User: A proline in a loop just ahead of a charged helix marks this site on N-acetylglucosamine kinase from Sphingobacteriaceae. The binder is an antibody Fv.

Target: MVSNALTTVFRNAFIDVENDAIGSAYATCGNDKGFTCVLGSGSNIAFFDGTSVQYGNQGLGFILGNEGSGAWFGKELVTSFLYGTMPAGLRKAFKEEYKVDKEVIIENVYQRPMPNIYLSSFAPFMEQRRNDPFIEELLSSGLDKFVVTHLLPYADHRKYPCHFVGSIAWHFKDVITAVCKKHHITVGKILARPIGELMEYIQRSGGIQA

Starting Fv: VH: QVQLQESGAEVMKPGASVKISCKATGYTNNDDFTEWVKQRPGHGLEWIGEIAIEYGVAYYNEKFKGKATFTADTSSNTAYMQLSSLTSEDSAVYYCAREELETEYWGQGTTLTVSS VL: DIELTQSPATLSVTPGDSVSLSCRASQSIRNYLHWYQQKSHESPRLLIKYANSLESGIPSRFSGSGSGTDFTLSINSVETEDFGMYFCQQFYGSSLTFGGGTKLEIK

Predicted complex (target, then binder):
Amino acid sequence: MVSNALTTVFRNAFIDVENDAIGSAYATCGNDKGFTCVLGSGSNIAFFDGTSVQYGNQGLGFILGNEGSGAWFGKELVTSFLYGTMPAGLRKAFKEEYKVDKEVIIENVYQRPMPNIYLSSFAPFMEQRRNDPFIEELLSSGLDKFVVTHLLPYADHRKYPCHFVGSIAWHFKDVITAVCKKHHITVGKILARPIGELMEYIQRSGGIQA
Amino acid sequence: QVQLQESGAEVMKPGASVKISCKATGYTNNDDFTEWVKQRPGHGLEWIGEIAIEYGVAYYNEKFKGKATFTADTSSNTAYMQLSSLTSEDSAVYYCAREELETEYWGQGTTLTVSS
Amino acid sequence: DIELTQSPATLSVTPGDSVSLSCRASQSIRNYLHWYQQKSHESPRLLIKYANSLESGIPSRFSGSGSGTDFTLSINSVETEDFGMYFCQQFYGSSLTFGGGTKLEIK
Repeated sequence: MVSNALTTVFRNAFIDVENDAIGSAYATCGNDKGFTCVLGSGSNIAFFDGTSVQYGNQGLGFILGNEGSGAWFGKELVTSFLYGTMPAGLRKAFKEEYKVDKEVIIENVYQRPMPNIYLSSFAPFMEQRRNDPFIEELLSSGLDKFVVTHLLPYADHRKYPCHFVGSIAWHFKDVITAVCKKHHITVGKILARPIGELMEYIQRSGGIQA
Repeated sequence: QVQLQESGAEVMKPGASVKISCKATGYTNNDDFTEWVKQRPGHGLEWIGEIAIEYGVAYYNEKFKGKATFTADTSSNTAYMQLSSLTSEDSAVYYCAREELETEYWGQGTTLTVSS
Repeated sequence: DIELTQSPATLSVTPGDSVSLSCRASQSIRNYLHWYQQKSHESPRLLIKYANSLESGIPSRFSGSGSGTDFTLSINSVETEDFGMYFCQQFYGSSLTFGGGTKLEIK
């Protein structure tokens, strides 16, 4: 019994948590209804009805979508850098920190594998400069875009708590909370990595040994 | 020879506008930003903002928004700064600066005197 | 804005002395700091890039150290041409800011 149930939950937690995992739903919602938002290298949302996840028909990938994700913010940082719309101090710091120019960036985005991972690698720049006005506006607008694009289309978006999982969610939880308050959304849990909360869920469910 | 040549000293009345030029010669790269810096006697250096001549994209220190306006002429490799609604606080030396191949060059400075 | 506080405001020395000039940032700026020299009636001149990298053509008696919030410009054996103003500048945040400067003058 323990091996089968635990293996299924662990397998789901390790494989699916970043995107659409039922493990993310258990780690955040527990047995209750709610929304589970993933904000890591990519972004996604699902509704949990207490037993299964229900996915919207949204999701355009990192090129067209993934709003509010590390890859999405990375794209915004890189484009503002290359178009010269990034403020001067940030532009000089960005160039020094990453040692990039147009040729290097174009090669990594269009000619090398895993451009979504490359783009998301720029997200730590924002964390380091959390209080900078440009970074604050970028974070606010990007996380607002996620909420408006993916959460608000659910008719019940105010009826249930909205939980968040992932590195973007964790490091910018103050921004998420402010955006959600603006839209009258009840914020639930905000987790960096759901594995610890998932283990607690398994233990609370009984009959499963830690 | 790489250099930045600024326009000559200006004496202006309060309320007027002035346009200061910064002509770059000997540059091989037009991607870099031209920086503008203000220096009043006894007040050190203040960054006004910057412009990329090739793109015409400008950034302003918030303190100087509405005061300074940057433009550029790509064909002459010249950046311009216009200062509007001049007051005695605008009396200063104005420098431009620009990098070429990891070396930073400065103009000679333009002295602006605003007197009633 | 990130404030840079330079000390001392004035430093009087005899040629041959070795000196240190301080720049402190109001928050961590890592190594995103430049040092400038400005002699009387001249344009500023970049001395040190990124806290500790000597600009091309600058004498080796100049050096920079520090990171985070505390930075030091050192001049080993001051020469007569070194008298003038010294400014630090940060580029960690959106706006570039300068310190108030240190005047190095002959005693």

How should I read the comparisons?

Expert: Every complex is a computed model, so structures and binding outcomes are predictions, not measurements. Each mutant is compared with the parent, the best design so far. Binder residues are marked heavy or light and numbered sequentially along each chain; unmarked residues are the target's.

User: Heavy D31, in CDR-H1, has no steady target contact. Does heavy D31N bind more tightly or more loosely?

Expert: Neither; it is predicted to bind about as well, and the parent stays. Asparagine finds no steady partner either, which probably explains why.

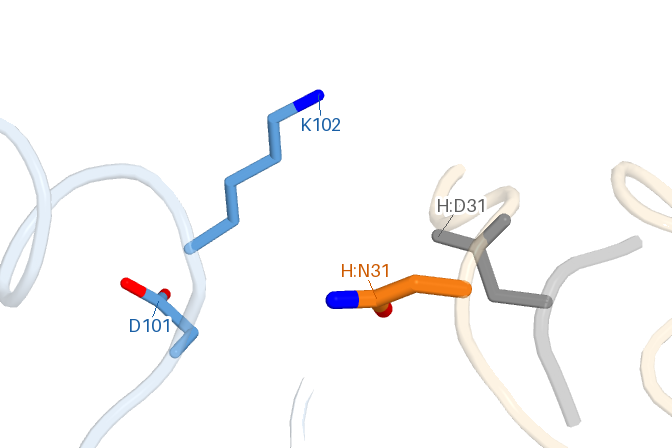
Heavy D31N is shown with the old side chain gray, the new one orange, and target D101 and K102 blue. The close-ups each come from a single predicted structure, whose polar contacts are dashed; the text counts only contacts that most of the models share.

User: Light G93, in CDR-L3, shares a backbone hydrogen bond with L90. In which direction does light G93T push binding?

Expert: Sharply upward in the prediction, making this the parent. Threonine only grazes G89, L90 and D132, but the pose shifts: heavy F33 moves from G84 and R91 onto A88, heavy E50 hydrogen-bonds to the A88 backbone, and heavy Y55 meets T85. Replacing flexible glycine may favor this new seating.

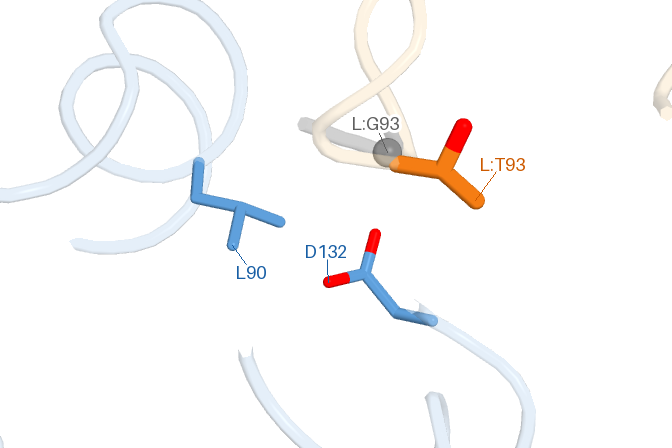
Light G93T is shown with target L90 and D132.

User: Heavy Y59, in CDR-H2, hydrogen-bonds to the T85 backbone and rests against P87 and F134. Does heavy Y59F strengthen, weaken or preserve binding?

Expert: It greatly weakens it, by this prediction. No reliable pose emerges. Only the hydroxyl is removed, suggesting that its hydrogen bond helps anchor the binder.

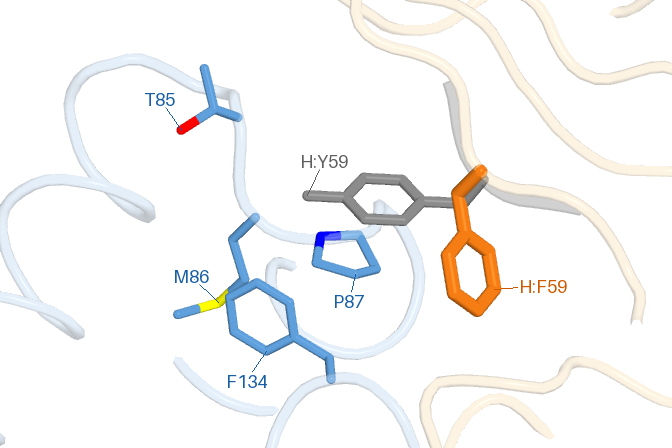
Heavy Y59F is laid onto the parent's pose beside target T85, M86, P87 and F134.

User: Heavy E35, in CDR-H1, brushes A88, while heavy Y59 holds T85, P87 and F134. What is the expected effect of heavy E35T + Y59F?

Expert: It is expected to diminish binding greatly. The pose is again uncertain. The missing hydroxyl could suffice, so this says little about heavy E35T.

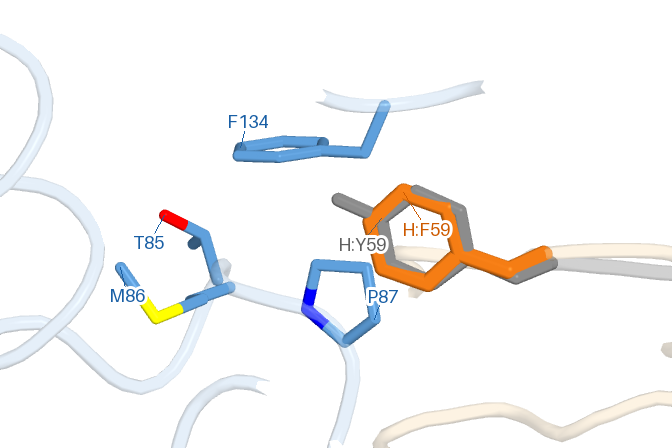
Heavy Y59F is shown with target T85, M86, P87 and F134.

User: Heavy E50, in CDR-H2, touches A88 and bonds to its backbone; light F91, in CDR-L3, lies against G89 and K92. Is heavy E50T + light F91L tighter or looser?

Expert: Far looser, as modelled, with no dependable pose. Both shorter side chains may miss their partners, but their effects cannot be separated.

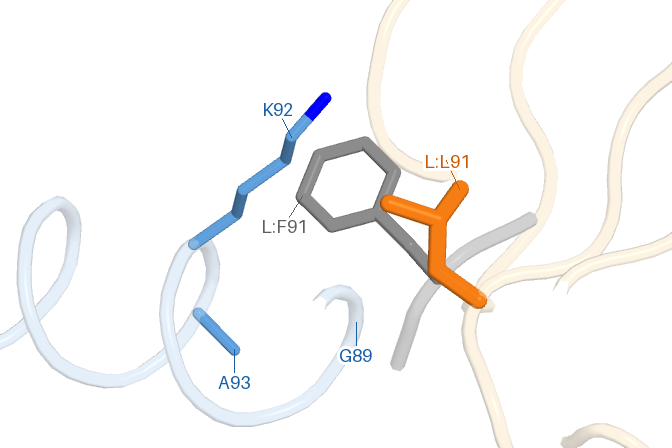
Light F91L is shown with target G89, K92 and A93.

User: Heavy Y55, in CDR-H2, leans on T85, whose backbone bonds to heavy Y59. Which way does heavy Y55F + Y59H push binding?

Expert: Steeply downward, in the model. Phenylalanine has no lasting contact, while histidine bonds to the G84 backbone and touches T85 and P87, missing F134. Heavy E102 also loses its salt bridge to K95. Together, the mutations seem to disturb the grip on the loop.

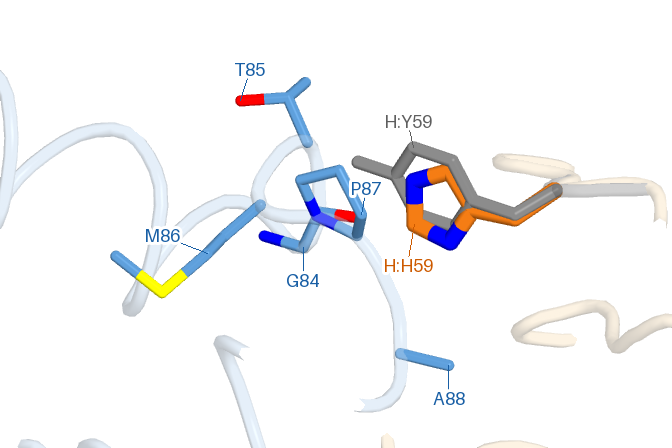
Heavy Y59H is shown with target G84 through A88, the parent laid onto the new pose.

User: Heavy D31 skims G84 and R91, and heavy Y55 touches T85. What is your estimate for heavy D31N + Y55R?

Expert: It strengthens predicted binding and becomes the parent. Arginine lies against Y83 as well as T85, while asparagine skims G84. Arginine's reach may help, though heavy D31N was neutral only in an earlier parent, so the credit stays with the pair.

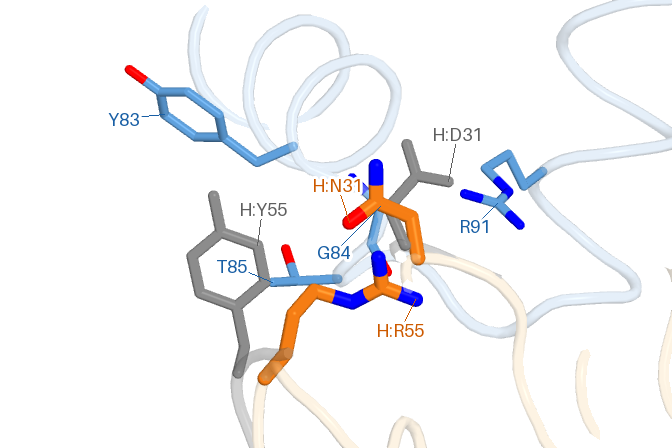
Heavy D31N + Y55R is shown with target Y83, G84, T85 and R91.

User: Heavy E50 bonds to A88, and heavy E99, in CDR-H3, grazes K92. What should I expect from heavy E50D + E99V?

Expert: Binding is expected to fall sharply. Aspartate trades A88 for a salt bridge with R91, valine has no steady partner, and heavy F33 slides back to G84 and R91. New salt bridges, including heavy E35 with K92, apparently cannot make up for the lost seating.

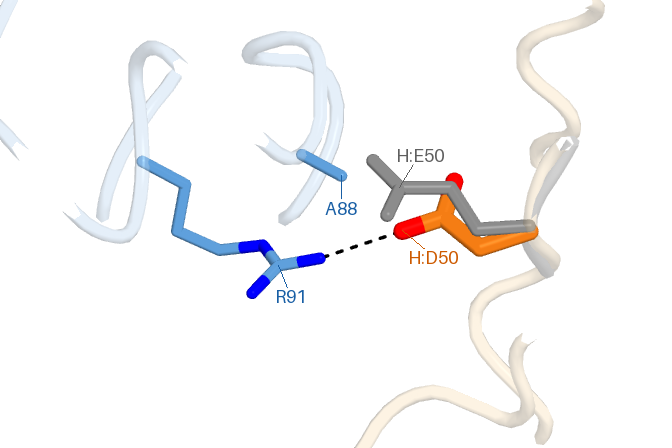
Heavy E50D is shown with target A88 and R91, the parent laid onto the new pose.

User: In CDR-L1, light R30 forms a salt bridge with E97; light Y32 hydrogen-bonds to E97 and covers A93 and E96. Does light R30K + Y32S bind more tightly or more loosely?

Expert: More tightly, by prediction, and it becomes the parent. Lysine keeps the salt bridge and adds a hydrogen bond to Q128. Serine just brushes A93, and light N31 settles against E96. Less bulk may let the loop fit the helix better, though neither mutation is tested alone.

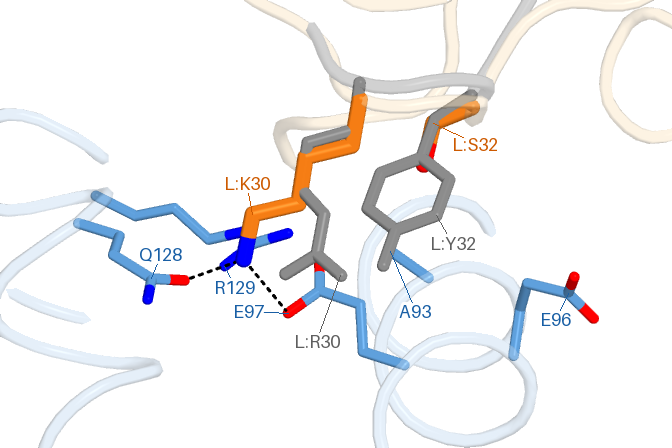
Light R30K + Y32S is shown with target A93, E96, E97, Q128 and R129.

User: Heavy E50 still touches A88 and bonds to its backbone. Where does heavy E50L push binding?

Expert: Far downward, as computed. Leucine makes no steady contact, and its side chain cannot hydrogen-bond. The position probably needs glutamate's length and polarity together, which also fits the threonine and aspartate mutants.

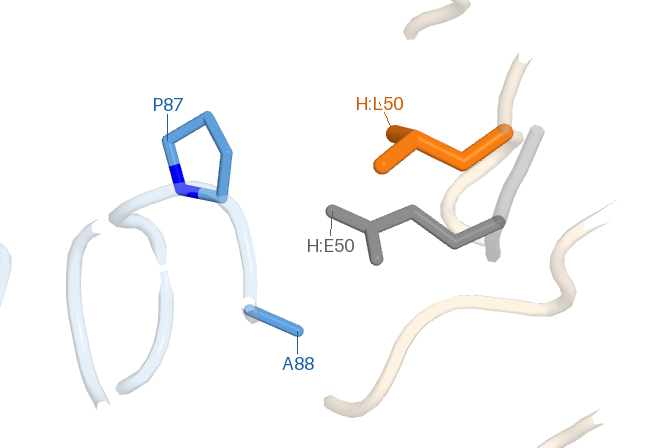
Heavy E50L is shown with target P87 and A88.

User: Heavy Y59 contacts T85, P87 and F134; heavy E102, in CDR-H3, pairs with K95. Does heavy Y59M + E102Y strengthen, weaken or preserve binding?

Expert: It weakens it, by this prediction. Methionine touches P133 instead, the new tyrosine finds no stable partner, and heavy V57 leaves T85. Losing either the hydrogen bond or the salt bridge could contribute.

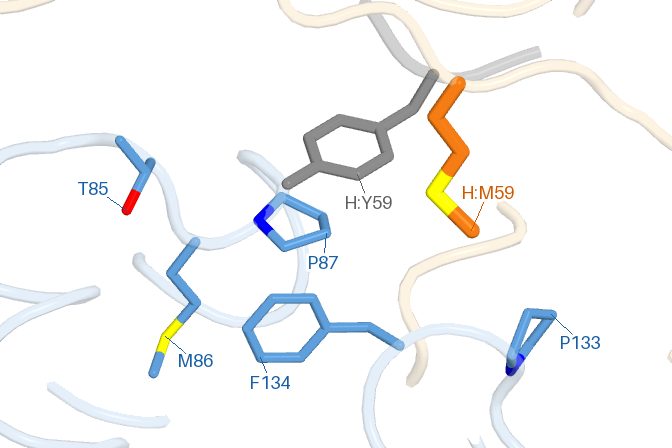
Heavy Y59M is shown with target T85, M86, P87, P133 and F134.

User: Light Y92, in CDR-L3, lies against R129 and bonds to it through its own backbone; heavy Y59 holds the loop around P87. What is expected of heavy Y59M + light Y92D?

Expert: It is expected to diminish binding greatly. Methionine retains only P87. Aspartate keeps the backbone bond and forms a salt bridge with R129, but light K30 abandons E97 and Q128 and sits near the similarly charged R129. The losses plausibly outweigh the new pairing.

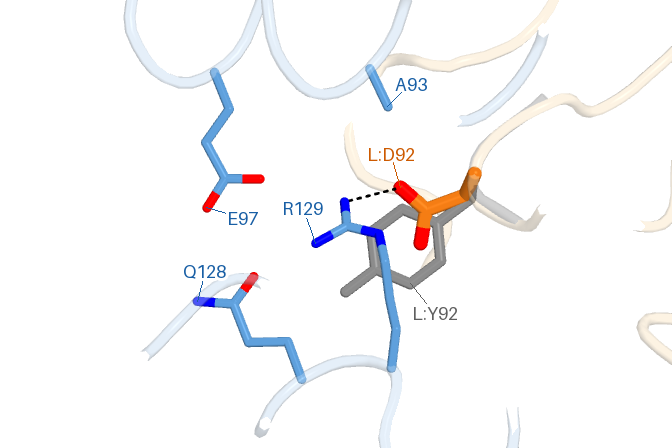
Light Y92D is shown with target A93, E97, Q128 and R129.

User: Heavy N31 grazes Y83 and G84. Light S94, in CDR-L3, touches P87 and L90 and hydrogen-bonds to D132 through both backbone and side chain. Is heavy N31R + light S94R tighter or looser?

Expert: Looser, in the model. Heavy R31 only skims L82 and G84. Light R94 adds contact with P133 but lacks serine's side-chain bond to D132, a possible cost that this pair does not isolate.

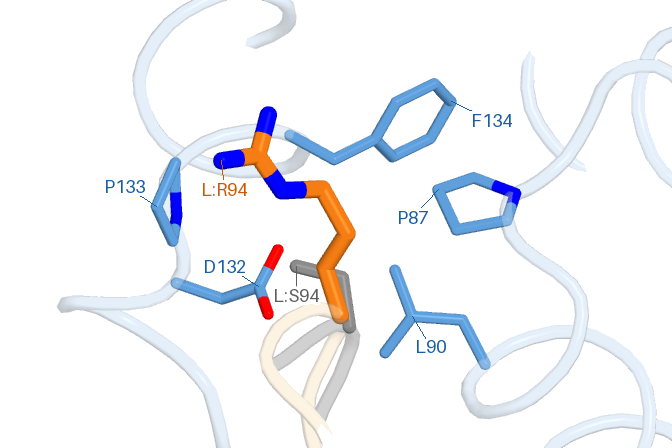
Light S94R is shown with target P87, L90, D132, P133 and F134.

User: Heavy V57, in CDR-H2, rests on T85; light N31, in CDR-L1, touches and hydrogen-bonds to E96. In which direction does heavy V57Q + light N31R push binding?

Expert: Predicted binding stays about level, so the parent remains. Glutamine bonds to the T85 backbone and arginine forms a salt bridge with E96. However, that arginine nears positive K99, and heavy R55 lets go of Y83, so gains and losses may cancel.

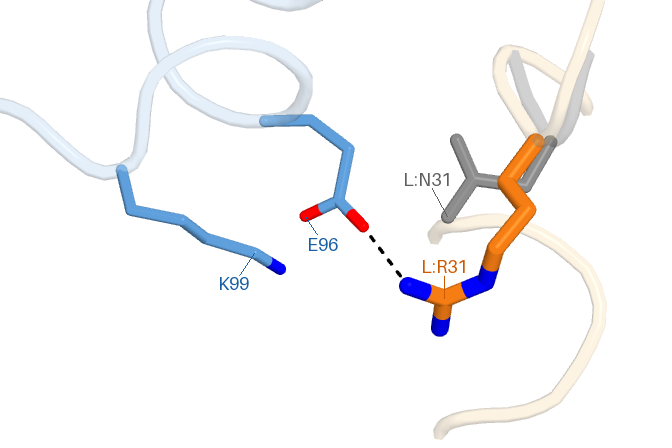
Light N31R is shown with target E96 and K99.

User: Light S94 sits against P87 and L90, its hydroxyl bonded to D132. What is your estimate for light S94D?

Expert: It weakens predicted binding. The packing and backbone bond survive, but a negative charge replaces the hydroxyl beside D132, probably repelling it. As with arginine, the side-chain bond is lost.

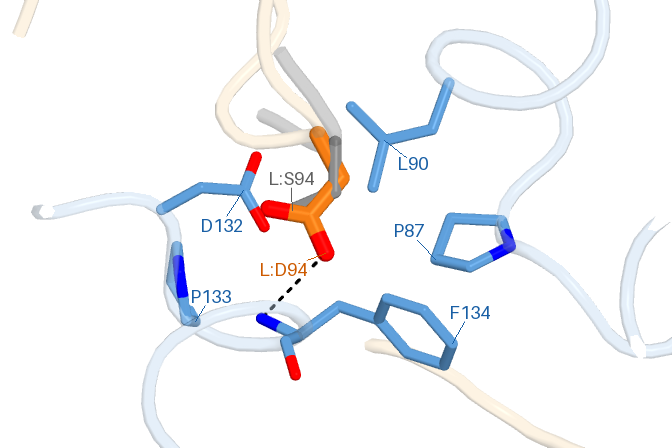
Light S94D is shown with target P87, L90, D132, P133 and F134.

User: Which design is best overall?

Expert: The one carrying heavy D31N + Y55R and light R30K + Y32S + G93T. It is predicted to bind far better than the start, with a confidently modelled interface.

Final Fv: VH: QVQLQESGAEVMKPGASVKISCKATGYTNNNDFTEWVKQRPGHGLEWIGEIAIERGVAYYNEKFKGKATFTADTSSNTAYMQLSSLTSEDSAVYYCAREELETEYWGQGTTLTVSS VL: DIELTQSPATLSVTPGDSVSLSCRASQSIKNSLHWYQQKSHESPRLLIKYANSLESGIPSRFSGSGSGTDFTLSINSVETEDFGMYFCQQFYTSSLTFGGGTKLEIK

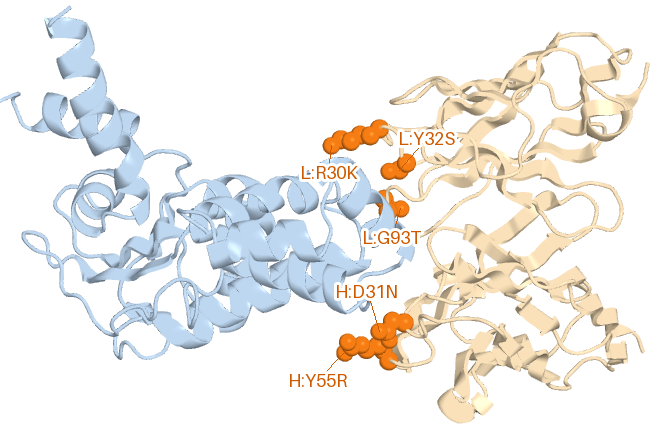
The final complex shows the target pale blue, the binder pale orange, and side chains changed from the start as orange spheres.

User: What does this target want from a binder?

Expert: The predictions favor a close hold on the stretch around P87, combining packing with hydrogen bonds to its backbone. That means tyrosine at heavy 59 and glutamate at heavy 50, supported by heavy F33, heavy R55 and heavy V57. Threonine at light 93 appears to encourage this pose, and light 94 suits a small hydroxyl facing D132.

Along the helix, they favor complementary charges, with light K30 at E97 and heavy E102 at K95. A small residue at light 32 works alongside that lysine, while light Y50 and light F91 lay aromatic rings against K92, and light Y92 covers nearby R129.

They disfavor removing the heavy Y59 hydroxyl, making heavy E50 shorter or nonpolar, and putting a charge at light 94. A new salt bridge brings no predicted gain in the mutants where it comes at the expense of established contacts.